# Editing a minibinder against an archaeal peptidase M48 domain-containing protein

The target was an archaeal peptidase M48 domain-containing protein, possibly a single domain of it. Its site was a largely helical surface with adjoining loops, addressed by a 68-residue, two-helix minibinder. All structures and binding effects reported here were computed, not measured.

Target sequence: MKIEREIQQHIHKNGWNLNYDGNTATNIFGTEYNVTIQDTKGYFDLSNVQLRKKEITIKDACEFHQDVFNAEVGAEYMAYELAHEVAHTETYAIHSALAIGILGLGLVKTIQSKDPKTFLKWSSSALLATFLLSEVTAEVGAHFIHGAKIEGDFDLYKTLLDLL

Starting binder: AYLSAIVEAAGLILILRSFIDDLDDDDDDDNDDTKEHLEKLARIAEKFLKKVIEQYEAFIRRRRRRRN

Backbone model:
């Protein structure tokens, strides 16, 4: 239970606008998400959010980073991950609407062209846009909605801008 | 953030490269425009992945334990 306290204390000490009481995080819309810290060692056991179930899972990064990289990672990183996952709950509608729009236009273009490869082009573009916007808007939200900071932040946002 | 961006970008690249390979196997000249488009998307994702890995490596280096 100490790590949840340390995360909560880090949020409070640094004045982040992130509502977390050690069990539940609340987004800017007032929706509550149950937060679980999982002790996982797998590469694919990542921090995540389940929007329907209102569950957020945060990877306990301390042992993983120590074992794999000989690196000291603790409550600061996990608090930032929590801010990132809460930001997903606040921003997912943006890139979802974009993806639906791209696919809808792609369907129209495919019907007009009578060529199913047209839909492959548009759906692949929607997939890339959804991925890039999903992670970038979560990083932007963590910083600008919740005030979360970690060393090296904003590089995902700048990376996207440089690609355009 | 870093780990999920890395894993998701890698997965996207594999998907796009699989689509490109499928178009090559079809050996249809009409595929050239679509293949070129998918190559462009894959290159964007690959550049993004490279940058995120560099940032994650820098983050890890700054936190690597020193033996004392």
């Amino acid at each position: 239970m100490k790590i949840e306290r340390e995360i909560q204390q880090h949020i409070h000490k640094n004045g982040w606008n992130l509502n977390y009481d050690g069990n539940t995080a609340t987004n800017i819309f007032g929706t509550e998400y149950n937060v679980t810290i999982q002790d996982t060692k797998g590469y694919f056991d990542l921090s995540n959010v389940q929007l329907r179930k209102k569950e957020i899972t945060i990877k306990d990064a301390c042992e993983f980073h120590q074992d794999v990289f000989n690196a000291e990672v603790g409550a600061e990183y996990m608090a930032y991950e929590l801010a990132h996952e809460v930001a997903h709950t606040e921003t997912y509608a943006i890139h979802s609407a974009l993806a639906i729009g791209i696919l809808g236009l792609g369907l129209v273009k495919t019907i007009q062209s009578k060529d199913p490869k047209t839909f492959l082009k548009w759906s692949s573009s929607a997939l890339l846009a959804t991925f890039l916007l999903s992670e970038v808007t979560a990083e932007v939200g963590a910083h600008f909605i919740h005030g979360a900071k970690i060393e090296g932040d904003f590089d995902l946002y700048k990376t996207l801008l440089d690609l355009l | 953030a870093y780990l999920s961006a890395i894993v998701e970008a890698a997965g996207l690249i594999l998907i796009l490269r699989s689509f490109i390979d499928d178009l090559d196997d079809d050996d249809d000249d009409d595929n050239d425009d679509t293949k070129e488009h998918l190559e462009k998307l894959a290159r964007i994702a690959e550049k993004f992945l490279k940058k995120v890995i560099e940032q994650y490596e820098a983050f890890i280096r700054r936190r690597r334990r020193r033996r004392n």

Edited positions belong to the binder, and the residues they contact belong to the target.

## 1. Positions 28 and 38

Between the starting design and the mutant with D to E at position 28 and L to A at position 38, predicted binding favored the start by far. Loop residue D28 had only grazed the target's K117, while L38, in helix 2, lay against L120. The mutant could not be placed reliably. Alanine may have removed hydrophobic support, although neither edit was tested alone.

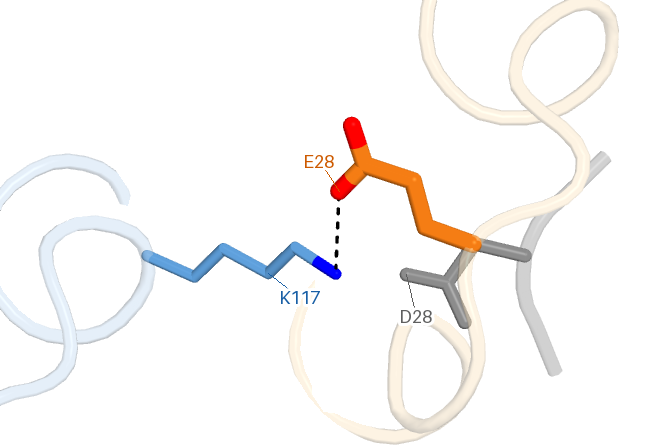
D to E at position 28 near K117, with the old side chain gray, the new one orange and target residues blue. Each close-up shows one of several predicted models, with close polar atoms joined by dashes; the text follows the consensus of the predictions, so the two can differ.

## 2. Position 1

With A to M at position 1, predicted affinity improved, and the edit was carried forward. The terminal alanine had contacted the target's H84 and hydrogen-bonded to E81 through its backbone. Methionine kept both, added a backbone hydrogen bond to Y77 and reached E139 and F154. Its long, flexible side chain probably filled space that alanine left empty.

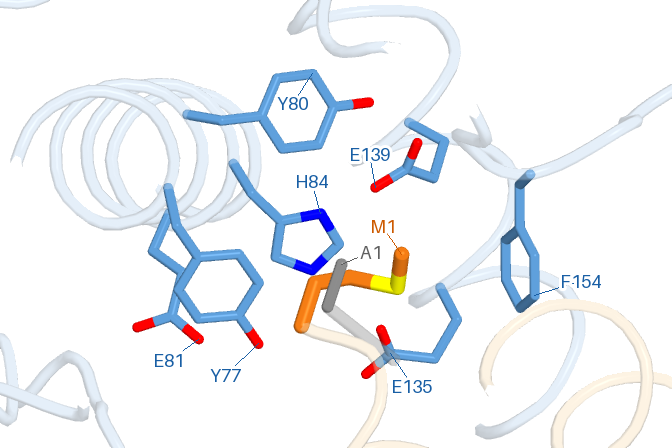
A to M at position 1, with the target's Y77, E81, H84, E139 and F154.

## 3. Positions 45, 59 and 64

The binder bearing A to I at position 45, F to K at position 59 and R to I at position 64 was predicted to stick far worse than the best design so far. No dependable binding mode emerged. A45 and R64 had been marginal contacts, but F59, in helix 2, rested on the target's V73, Y77 and I150. Placing a charge on that hydrophobic patch was the likeliest cost.

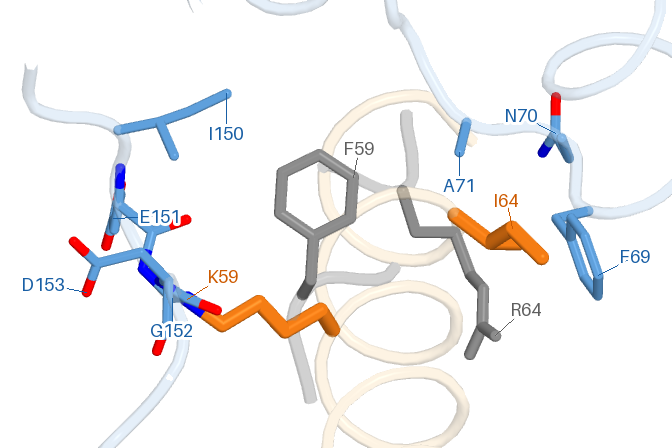
F to K at position 59 and R to I at position 64, overlaid on the earlier pose near the target's F69, N70 and I150.

## 4. Positions 7, 55 and 56

Introducing V to L at position 7, Q to M at position 55 and Y to K at position 56 sharply lowered predicted binding and left the pose uncertain. V7 had touched the target's L46, Q55 had hydrogen-bonded to T159 and the D155 backbone, and Y56 had hydrogen-bonded to H65 while leaning on F69. Methionine cannot reproduce glutamine's hydrogen bonding and lysine has no ring, so either loss could have mattered.

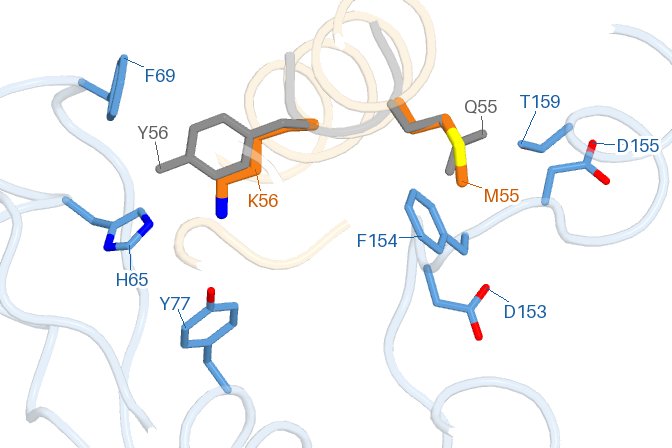
Q to M at position 55 and Y to K at position 56, overlaid on the earlier pose with the target's H65, F69, D155 and T159.

## 5. Positions 37 and 59

Of the best design so far and the mutant with H to N at position 37 and F to I at position 59, the former was much the stronger predicted binder. The mutant's placement was unresolved. H37, in helix 2, had lain along the target's K121 and hydrogen-bonded to S125. Asparagine may have been too short for that, or isoleucine a poor substitute for the ring beside Y77.

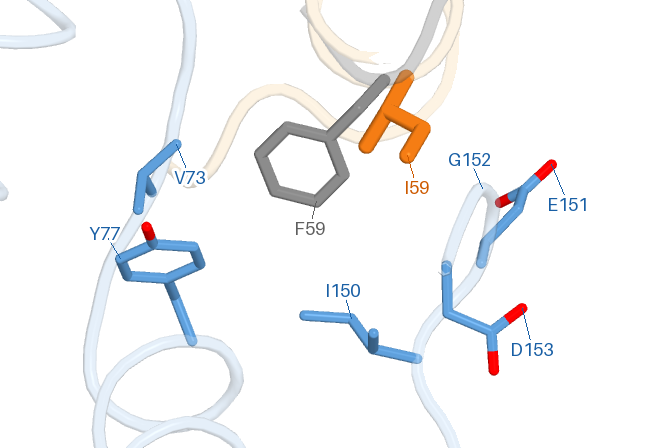
F to I at position 59, overlaid on the earlier pose with the target's V73, Y77 and I150.

## 6. Positions 51, 62 and 63

For K to Q at position 51, R to H at position 62 and R to V at position 63, computed affinity declined steeply. These helix 2 residues had formed salt bridges with the target's D162, E151 and E76, respectively. The replacements still touched the target, but the bridges vanished, suggesting that this acidic surface needed some positive charge opposite it.

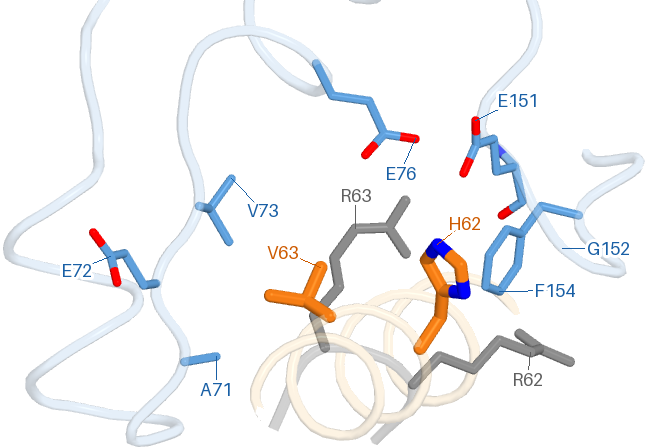
R to H at position 62 and R to V at position 63, with the target's V73, E76 and E151.

## 7. Position 56

The binder bearing Y to I at position 56 was expected to hold the target far less well than the best design so far, and had no trustworthy pose. Isoleucine offers neither a hydroxyl for the target's H65 nor a ring for F69. Together with mutant 4, this single edit suggested that neither an aliphatic nor a charged side chain could replace the tyrosine.

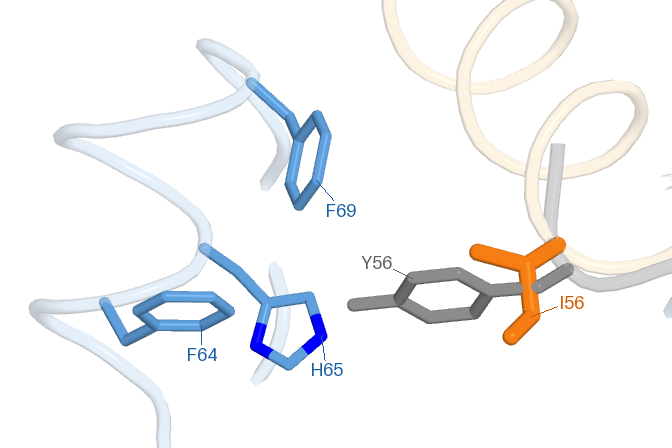
Y to I at position 56, overlaid on the earlier pose with the target's F64, H65 and F69.

## 8. Position 8

Introducing E to M at position 8 greatly reduced predicted binding. E8, in helix 1, had contacted the target's F131 close to the like-charged E135. Methionine touched both and removed the apparent repulsion, so local chemistry did not explain the result. The binder's A9, T34 and I44 lost contacts, perhaps reflecting a wider shift.

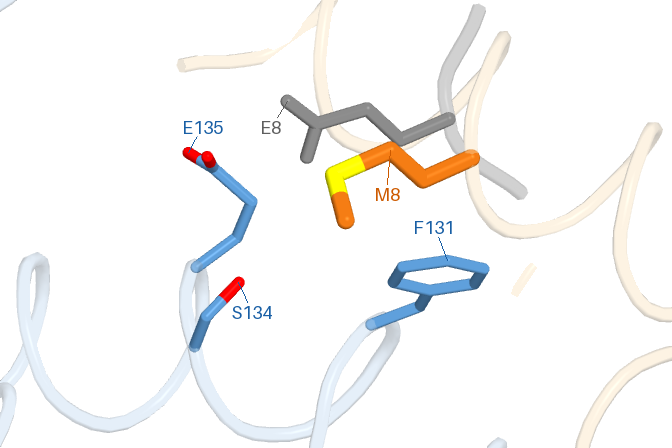
E to M at position 8, with the target's F131, S134 and E135.

## 9. Positions 12 and 31

Of the best design so far and the mutant with L to F at position 12 and N to W at position 31, the mutant was the weaker predicted binder. L12, in helix 1, had met the target's L127, L128 and F131, and phenylalanine lost F131. W31 kept asparagine's contact with K117. The ring at position 12 may have fitted poorly, though its effect was not isolated.

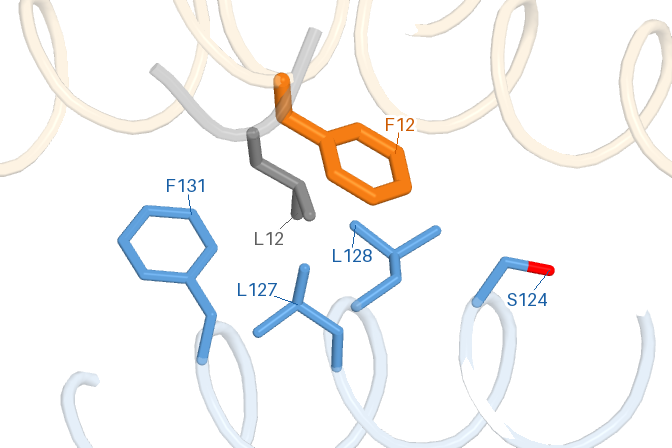
L to F at position 12, with the target's L127, L128 and F131.

## 10. Position 52

With V to F at position 52, modelled affinity fell heavily, and no reliable complex was obtained. V52, in helix 2, had sat against the target's F154. The much larger ring probably overcrowded that contact.

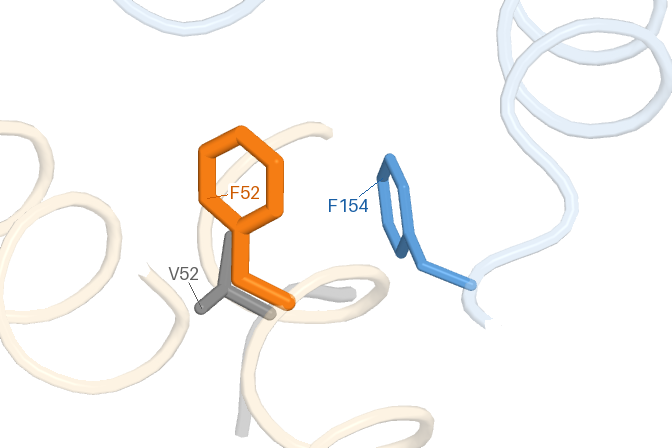
V to F at position 52, with the target's F154.

## 11. Positions 1, 55 and 64

The binder bearing M to W at position 1, Q to L at position 55 and R to Q at position 64 was predicted to adhere far more weakly than the best design so far. Its position on the target was undetermined. Rigid tryptophan may not have fitted between the target's H84, E139 and F154, while leucine could not supply Q55's side-chain hydrogen bonds. R64 had made little contact.

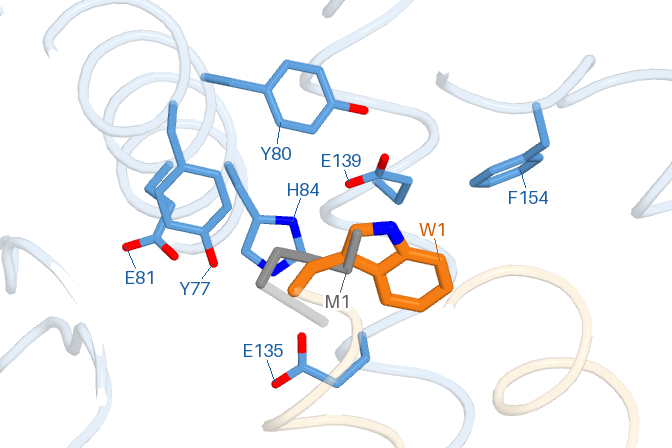
M to W at position 1, with the target's H84, E139 and F154.

## 12. Position 23

Introducing L to M at position 23 lowered predicted binding. L23, in helix 1, had only brushed the target's K117 and L120, and methionine made no persistent contact. So small a change at the interface did not clearly account for the decline.

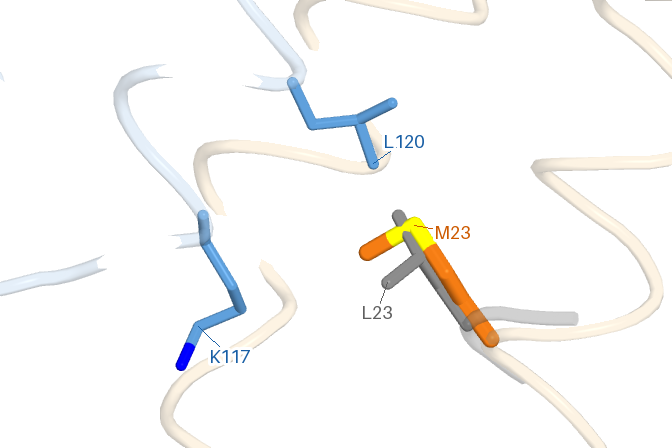
L to M at position 23, with the target's K117 and L120.

## 13. Positions 60, 63 and 65

Between the best design so far and the mutant with I to L at position 60, R to Y at position 63 and R to H at position 65, neither was the clearly better predicted binder. The edits were not kept. L60 retained the target's F69 but lost H65 and A71, and the binder's H65 gave up a backbone hydrogen bond to N70. Y63 traded the E76 salt bridge for a hydrogen bond and rested against E72 and V73, possibly compensating.

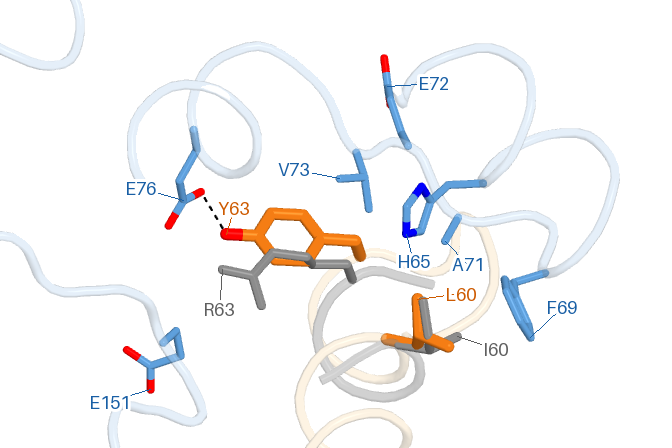
R to Y at position 63 and I to L at position 60, with the target's F69, E72, V73 and E76.

## 14. Position 19

For F to L at position 19, predicted affinity held about steady, and phenylalanine was retained. Both side chains reached the target's L120 from helix 1, suggesting that this contact did not require a ring.

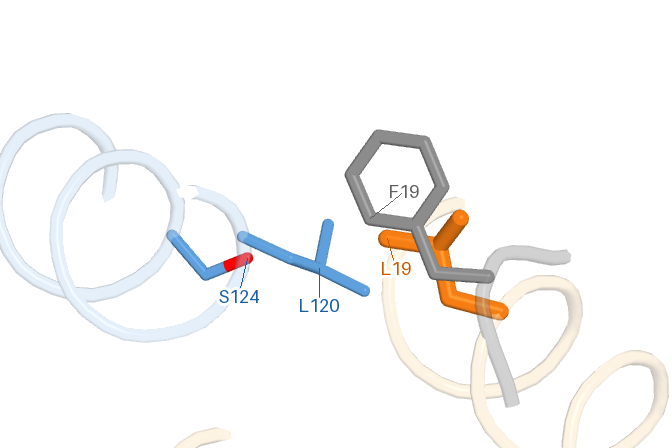
F to L at position 19, with the target's L120 and S124.

## 15. Positions 12 and 59

The binder bearing L to I at position 12 and F to Y at position 59 was predicted to stick better than the best design so far, and replaced it. I12 kept the target's L127 and F131 but lost L128, while Y59 kept Y77 and I150 but lost V73. Both edits preserved the general character of the side chain. The contacts did not explain the gain, and neither edit could be credited alone.

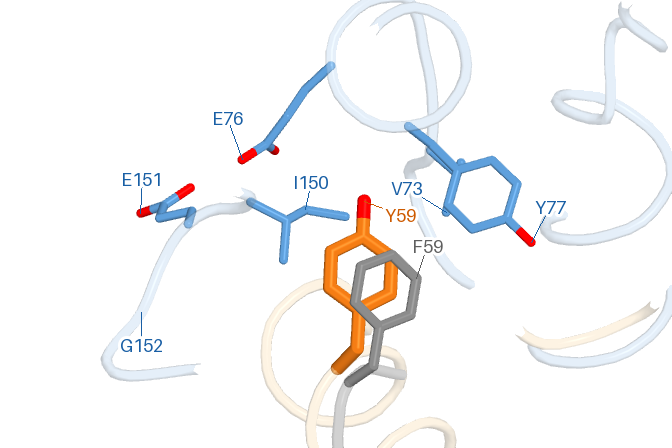
F to Y at position 59, with the target's V73, Y77 and I150.

## 16. Positions 2 and 31

Introducing Y to E at position 2 and N to H at position 31 cut predicted binding severely. Y2, at the start of helix 1, had nestled against the target's Y77, F154 and L156, whereas glutamate scarcely reached Y77. H31 preserved the K117 contact, so losing the hydrophobic packing at position 2 was the more plausible cause.

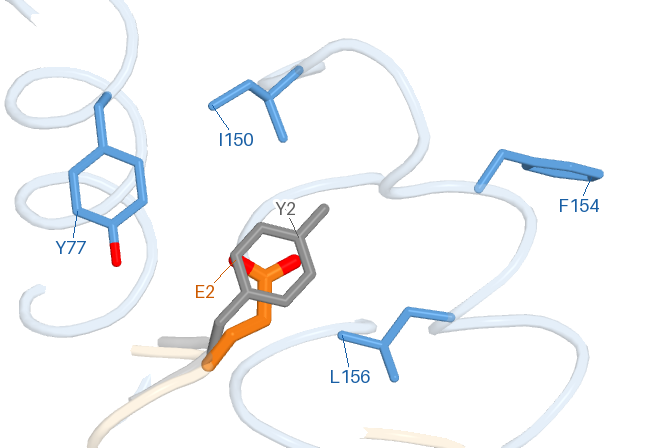
Y to E at position 2, with the target's Y77, F154 and L156.

## 17. Positions 2, 51 and 59

Of the best design so far and the mutant with Y to W at position 2, K to A at position 51 and Y to E at position 59, the former was by far the better predicted binder. The mutant found no convincing pose. Tryptophan may have crowded the target's Y77 and F154, alanine probably fell short of T159 and L163, and glutamate brought charge to the hydrophobic I150. Their effects could not be separated.

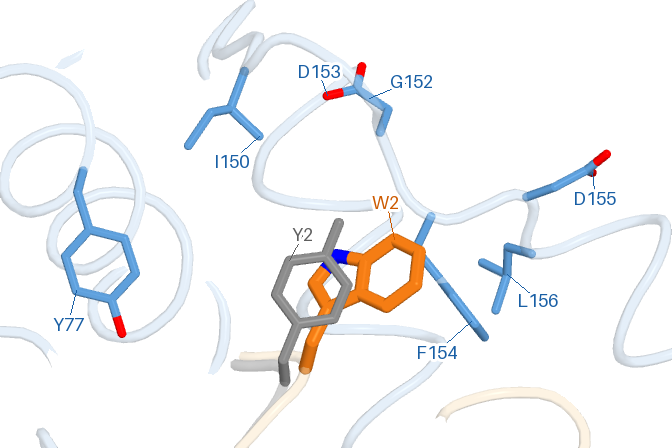
Y to W at position 2, with the target's Y77, F154 and L156.

## 18. Positions 10, 16 and 59

With A to E at position 10, L to F at position 16 and Y to F at position 59, predicted affinity improved, and all were carried forward. Position 10 made no lasting contact before or after. L16, in helix 1, had skimmed the target's S124, whereas F16 settled against S124, L127 and L128. The restored F59 regained V73 and lost I150. The broader packing of F16 was a plausible, though not isolated, source of the gain.

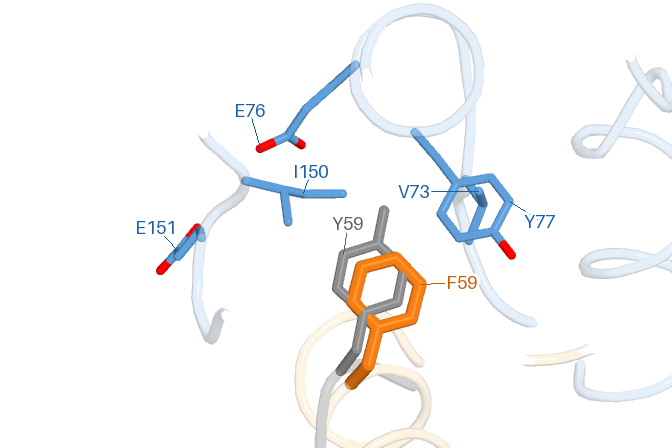
Y to F at position 59, with the target's V73, Y77 and I150.

## 19. Positions 37 and 65

The binder bearing H to F at position 37 and R to H at position 65 was predicted to bind far worse than the best design so far, with no well-defined pose. Phenylalanine could not reproduce H37's hydrogen bond to the target's S125, and histidine was unlikely to keep R65's salt bridge with E72. Mutant 13 had tolerated the position 65 edit in another background, which pointed tentatively to position 37.

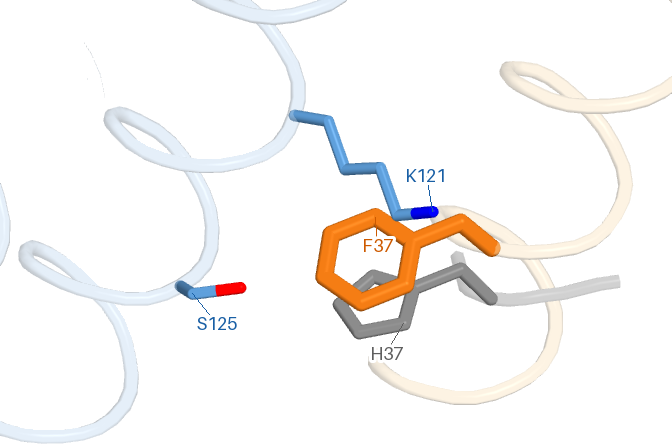
H to F at position 37, with the target's K121 and S125.

## Overall best design

Mutant 18 was the best overall, with a confidently modelled interface and far better predicted binding than the start. It differed from the start by M1, E10, I12 and F16.

Final binder: MYLSAIVEAEGIILIFRSFIDDLDDDDDDDNDDTKEHLEKLARIAEKFLKKVIEQYEAFIRRRRRRRN

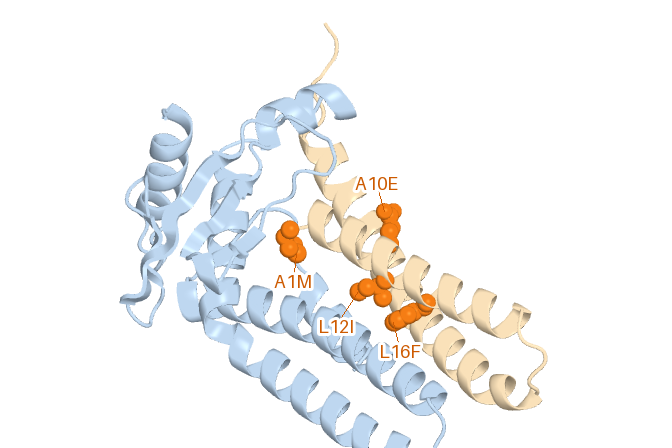
The final complex, with the target pale blue, the binder pale orange and side chains that differ from the start as orange spheres.

## What the predictions favored

Single edits gave the clearest guidance. The predictions favored methionine over alanine at binder position 1, near the target's E139, and tyrosine at 56, against H65 and F69. They also favored keeping E8, L23 and a compact valine at 52, while position 19 accepted phenylalanine or leucine.

Less certainly, combined edits favored hydrophobic I12 and F16 along the target's L127, L128 and F131, tyrosine at 2, and phenylalanine or tyrosine at 59 beside Y77. The unedited L41 and F48 completed the hydrophobic face. Polar contacts that appeared worth keeping were those of H37 and Q55, and some positive charge facing the target's acidic residues.

The predictions argued against charge at positions 2 and 59, loss of the tyrosine at 56, and extra bulk at 52 and possibly at 1, 2 and 12.